# Shaping a nanobody against an HPr family phosphocarrier protein

The target, an HPr family phosphocarrier protein from Eubacteriales: MRQFSYKVNDKLGIHARPANALAKMAKKYECRIELKKGNEGVDMKKMMAMMKLNIHCGEAVQVVLEGADEDKAYSEVSEYFQNNI

The starting nanobody: QVQLQESGGGLVQAGGSLRLSCAASGHTSSIKEIGWFRQAPGKEREFVGAIQWRRDLTSYADSVKDRFTISRDNAKNTVYLEMNNLKPEDTAVYYCAAEVTNNVITHDASAYQYWGQGTQVTVSS

The site spans the target's N-terminal strand, around Arg2 to Lys7, neighbouring strand residues Ala60 and Gln62, and a helix bearing Tyr74, Ser78 and Gln82. The nanobody, numbered sequentially rather than by an antibody scheme, approaches with its CDR2 and CDR3 loops. All structures here are modelled, so every binding effect is a prediction rather than a measurement.

## 1. p.Arg54Asn

Q: How does p.Arg54Asn in CDR2 affect the predicted favourability of binding?

A: It goes down, so the starting design remains the running best. Arg54 has no lasting contact with the target, yet with asparagine the nanobody cannot be placed reliably. The contacts do not explain this.

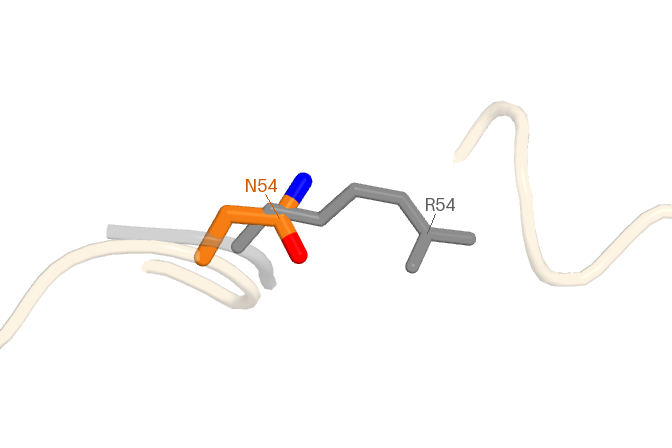
Close-up of p.Arg54Asn, old side chain gray and new orange; target residues, blue in these close-ups, are too distant to appear. Only one of the repeated predictions is pictured each time, with dashes for its possible hydrogen bonds; a bond that most other predictions lack is treated as absent in the text.

## 2. p.Asn102Ser and p.Asp108Asn

Q: Do the CDR3 mutations p.Asn102Ser and p.Asp108Asn weaken predicted binding?

A: No, they strengthen it, and both are kept. Asn102 rests against target Gln82, which serine only grazes. Position 108 trades a salt bridge with target Arg2 for hydrogen bonding and packing with it. The backbone of binder Asp56 also gains a hydrogen bond to target Lys7. Neither mutation can be credited alone.

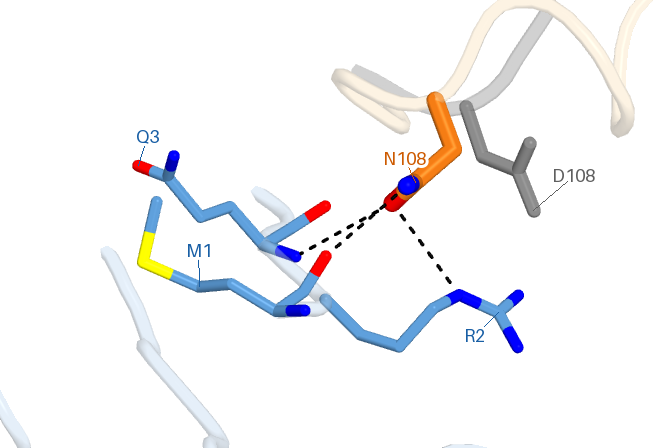
p.Asp108Asn beside target Met1, Arg2 and Gln3.

## 3. p.Asn103Asp and p.Asn108Asp

Q: Would the CDR3 variant with p.Asn103Asp and p.Asn108Asp be preferred over the running best?

A: No, the running best is predicted to bind far better. Asn103 packs against target Gln82 and hydrogen-bonds to it through its backbone, while Asn108 engages target Arg2. With both made acidic, no dependable binding arrangement emerges. The starting design accommodates Asp108, which casts suspicion on Asp103 without isolating it.

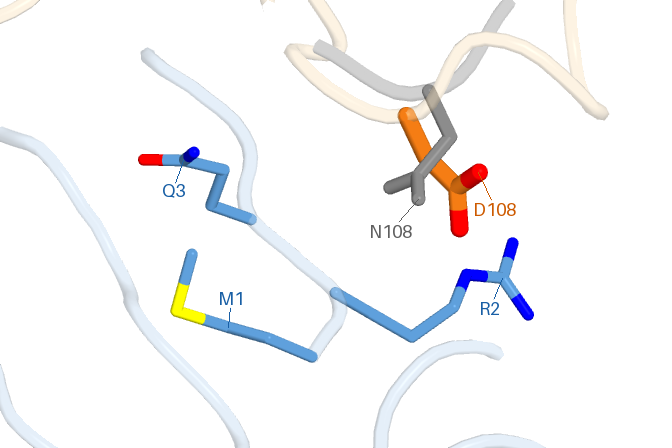
p.Asn108Asp beside target Met1, Arg2 and Gln3.

## 4. p.Thr106Arg

Q: Which is expected to bind more tightly, the p.Thr106Arg variant or the running best?

A: The running best, by far. Thr106 in CDR3 hydrogen-bonds to target Tyr74, whereas the arginine variant's placement is uncertain. A long, charged side chain may not fit between the target's strand and helix.

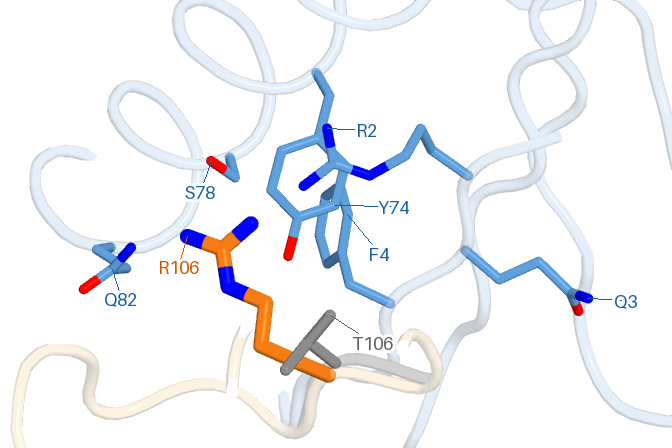
p.Thr106Arg laid onto the earlier pose, near target Arg2, Phe4 and Tyr74.

## 5. p.Leu57Phe and p.Ile105Ala

Q: Where does the variant with p.Leu57Phe and p.Ile105Ala stand relative to the running best?

A: Far behind in predicted binding. Leu57 in CDR2 lies against target Ser5, Tyr6 and Lys7, and Ile105 in CDR3 pairs its backbone with that of target Ser5. The variant has no trustworthy pose. Added bulk at 57, lost bulk at 105, or both could be responsible.

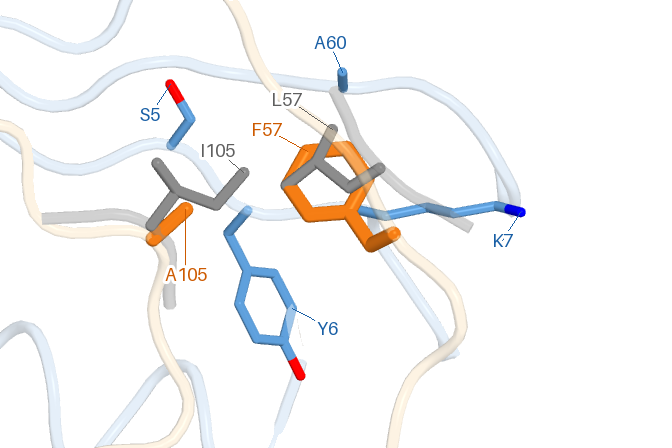
p.Leu57Phe and p.Ile105Ala near target Ser5, Tyr6, Lys7 and Ala60.

## 6. p.Asp56Gln and p.Ser102Asn

Q: What do p.Asp56Gln in CDR2 and p.Ser102Asn in CDR3 do to the computed favourability of binding?

A: It falls sharply, and neither is kept. Asp56 holds target Lys7 by a salt bridge and a backbone hydrogen bond, while Ser102 just brushes target Gln82. The variant cannot be positioned with confidence. Neutral glutamine cannot form a salt bridge, a plausible cause, though the return of Asn102 may also matter.

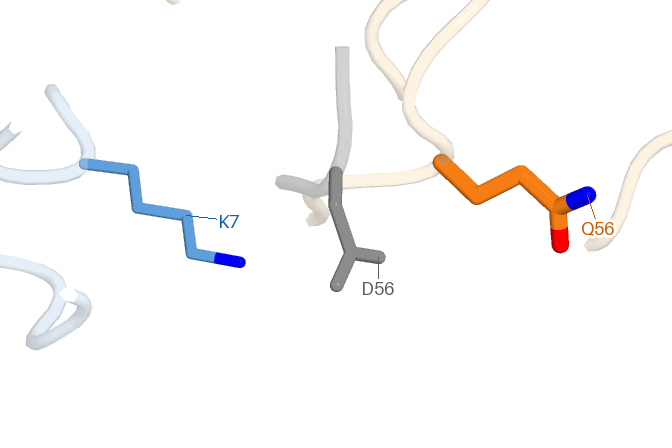
p.Asp56Gln laid onto the earlier pose, beside target Lys7.

## 7. p.His107Trp

Q: Does p.His107Trp in CDR3 weaken modelled binding?

A: No, it strengthens it, giving a new running best. Histidine packs against target Gln3 and shares a backbone hydrogen bond with it. Tryptophan keeps both, reaches target Phe4 and Gln62, and hydrogen-bonds to target Ser5. Its broad ring probably covers more of the sheet while still offering a polar NH.

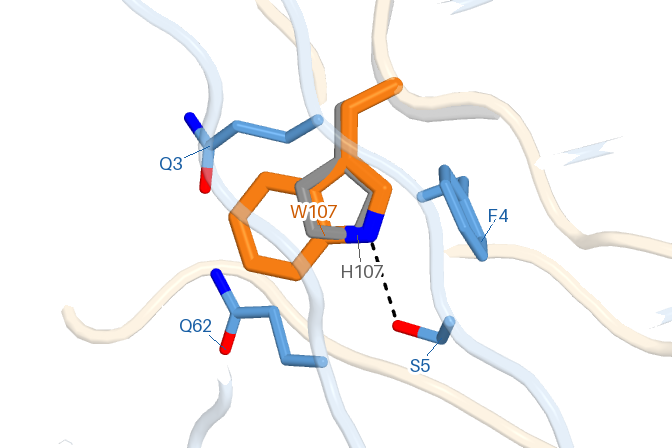
p.His107Trp with target Gln3, Phe4, Ser5 and Gln62.

## 8. p.Leu57Arg

Q: Would the p.Leu57Arg variant be preferred for engaging the target?

A: No, the running best is expected to bind much better. Leucine covers target Ser5 to Lys7, but arginine leaves the complex poorly defined. This spot seems to suit a compact hydrophobic group, and a positive charge may also be repelled by target Lys7.

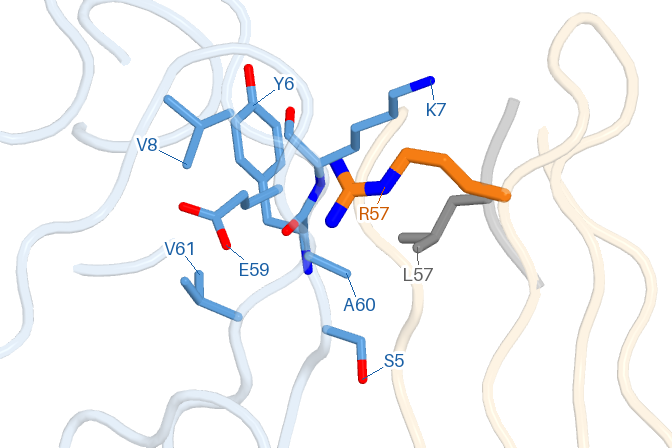
p.Leu57Arg laid onto the earlier pose, near target Ser5, Tyr6, Lys7 and Ala60.

## 9. p.Asn103Pro

Q: Comparing the p.Asn103Pro variant with the running best, which binds more tightly in the models?

A: The running best, by a wide margin. Asn103 meets target Gln82 through packing and a backbone hydrogen bond, while the proline variant settles on no reliable position. Proline lacks a backbone NH and restricts the chain, which may distort CDR3.

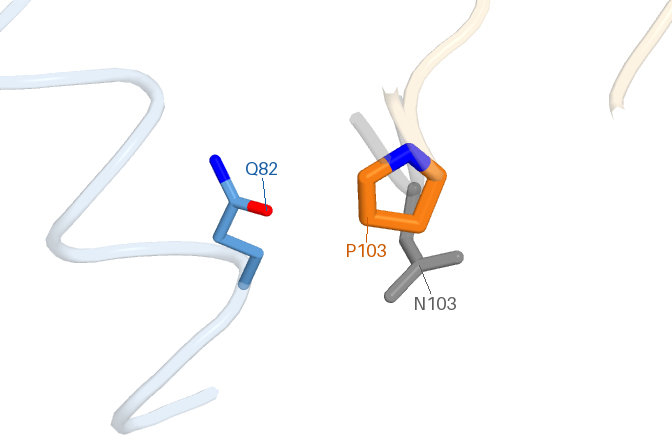
p.Asn103Pro beside target Gln82.

## 10. p.Asp56Pro

Q: Where does p.Asp56Pro place the nanobody in predicted binding?

A: Behind the running best. Proline still touches target Lys7, but aspartate's salt bridge and backbone hydrogen bond are gone. Packing alone appears a poor substitute for those polar links.

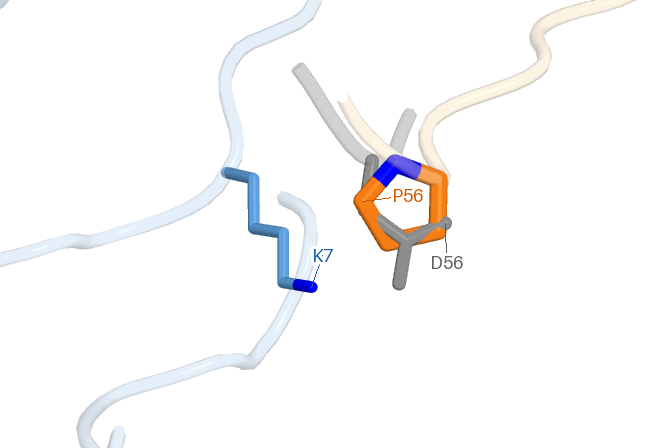
p.Asp56Pro beside target Lys7.

## 11. p.Asn103Arg and p.Val104Ala

Q: How do p.Asn103Arg and p.Val104Ala in CDR3 affect the predicted favourability of binding?

A: It drops steeply, so both are discarded. Asn103 engages target Gln82, and Val104 nestles among target Phe4, Tyr6, Ser78 and Gln82. The variant yields no credible complex. Alanine may underfill this partly aromatic patch, but its effect cannot be separated from arginine's.

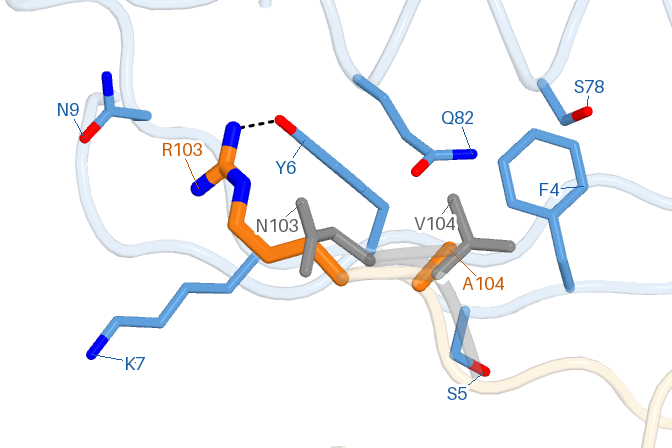
p.Asn103Arg and p.Val104Ala near target Phe4, Tyr6, Ser78 and Gln82.

## 12. p.Ile105Lys

Q: Does p.Ile105Lys weaken predicted binding?

A: Yes, greatly, and isoleucine stays. Ile105 bonds backbone to backbone with target Ser5. Lysine could in principle do the same, yet the variant's placement is doubtful. The branched hydrophobic side chain may help hold CDR3 in shape.

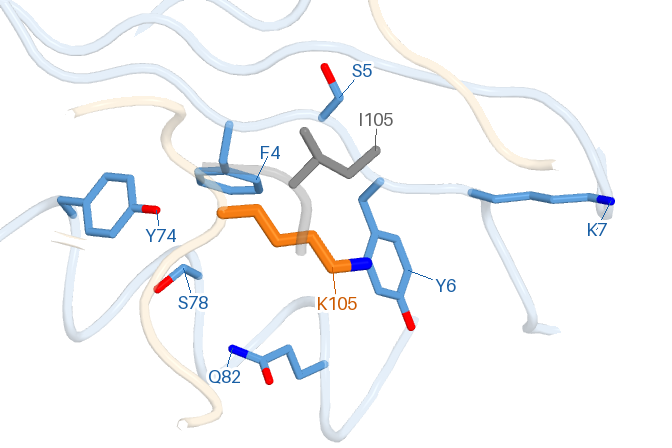
p.Ile105Lys laid onto the earlier pose, near target Phe4, Ser5, Tyr6 and Lys7.

## 13. p.Thr106Ser

Q: Would the p.Thr106Ser variant be preferred over the running best?

A: Yes, it is predicted to bind far better and becomes the running best. Serine keeps threonine's hydrogen bond to target Tyr74, while binder Asn108 loses its bond to target Arg2. These contacts do not explain the gain. Shedding a methyl group may relieve crowding, consistent with arginine's poor showing here.

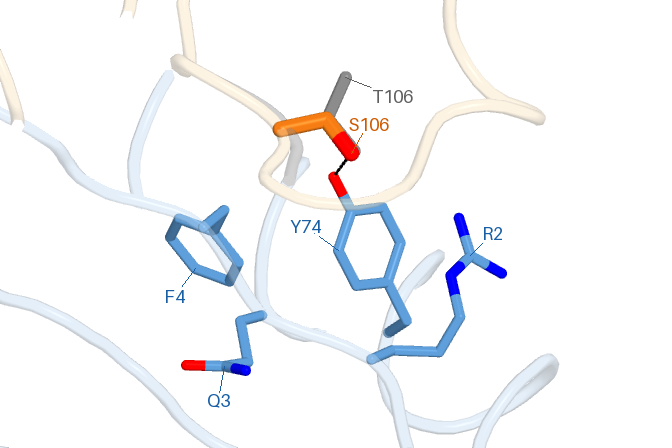
p.Thr106Ser with target Arg2, Gln3, Phe4 and Tyr74.

## 14. p.Ala111Glu

Q: Which is computed to bind more tightly, the p.Ala111Glu variant or the running best?

A: Neither; they look about equivalent, and alanine stays. Ala111 in CDR3 makes no consistent target contact, whereas glutamate forms a salt bridge with target Arg2 and leans on target Tyr74. The cost of stripping water from the charges may cancel the benefit.

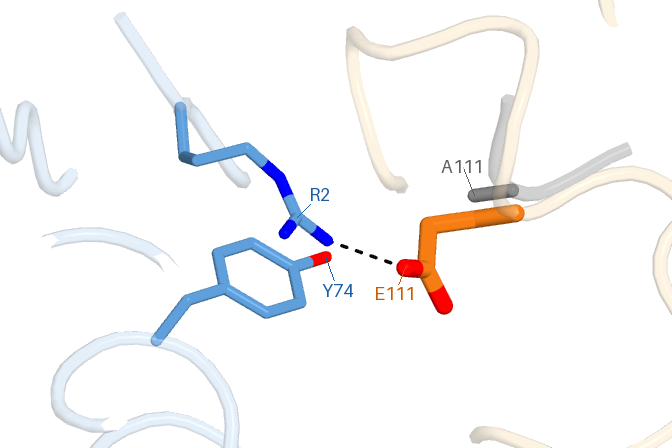
p.Ala111Glu with target Arg2 and Tyr74.

## 15. p.Ile105Thr

Q: Where does the p.Ile105Thr variant stand in predicted binding?

A: Far behind the running best. Threonine retains the backbone bond with target Ser5 and adds packing there. However, binder Asp56 loses both polar links to target Lys7, and binder Leu57 leaves target Ser5. Threonine is branched too, so isoleucine's hydrophobic bulk may be what keeps both loops seated.

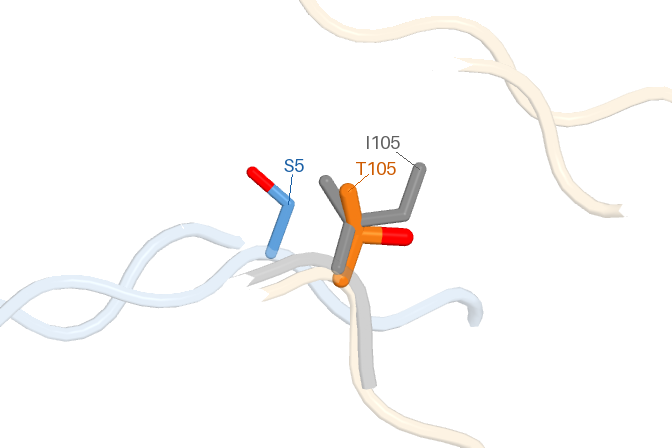
p.Ile105Thr beside target Ser5.

## 16. p.Ser102Tyr

Q: How does p.Ser102Tyr affect the modelled favourability of binding?

A: It goes down considerably, and serine stays. Where serine skims target Gln82, tyrosine spreads over target Tyr74, Ser75, Ser78 and Glu79. Binder Arg55 gains a hydrogen bond to target Tyr6, but binder Val104 loses touch with target Gln82. Despite its new contacts, the ring may push CDR3 out of position.

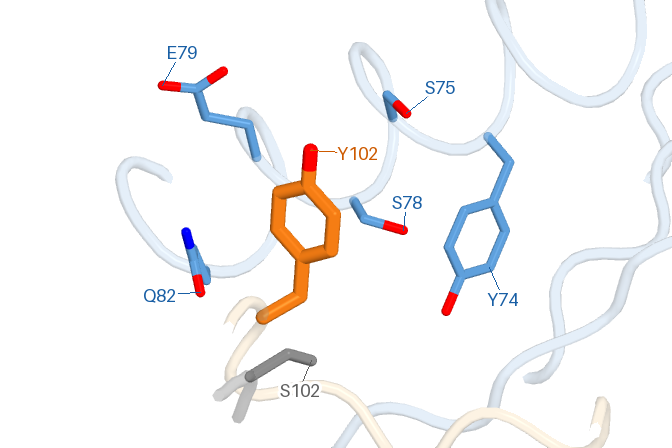
p.Ser102Tyr with target Tyr74, Ser75, Ser78, Glu79 and Gln82.

## What the target wants

The best design overall comes from variant 13 and carries p.Asn102Ser, p.Thr106Ser, p.His107Trp and p.Asp108Asn. It has a confidently modelled interface and is predicted to bind far better than the starting nanobody.

Its sequence: QVQLQESGGGLVQAGGSLRLSCAASGHTSSIKEIGWFRQAPGKEREFVGAIQWRRDLTSYADSVKDRFTISRDNAKNTVYLEMNNLKPEDTAVYYCAAEVTSNVISWNASAYQYWGQGTQVTVSS

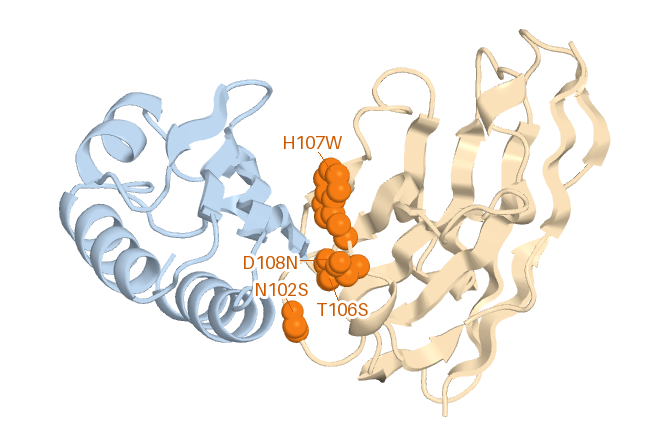
The final complex, target pale blue and binder pale orange, with side chains that differ from the start as orange spheres.

The predictions favor a CDR3 that follows the target's N-terminal strand. Binder Ile105 and Trp107 pair with the backbone of target Ser5 and Gln3, and Asn108 bonds to the backbone of target Met1 and Gln3. Position 105 seems to need hydrophobic bulk, 107 a broad aromatic ring, and 106 a small hydroxyl side chain facing target Tyr74. Toward the helix, the favored design has small Ser102, neutral Asn103 at target Gln82, and Val104 against target Phe4 and Tyr6.

In CDR2, the models favor acidic Asp56 at target Lys7 and hydrophobic Leu57 along the strand. Binder Ser59 bonds to target Ser5, though it is never varied, and Arg54 appears worth keeping despite lacking steady contacts.

The predictions argue against long positive side chains at binder positions 57, 105 and 106, threonine at 105, proline at 56 or 103, and tyrosine at 102. Extra contacts, even a salt bridge, do not by themselves improve predicted binding.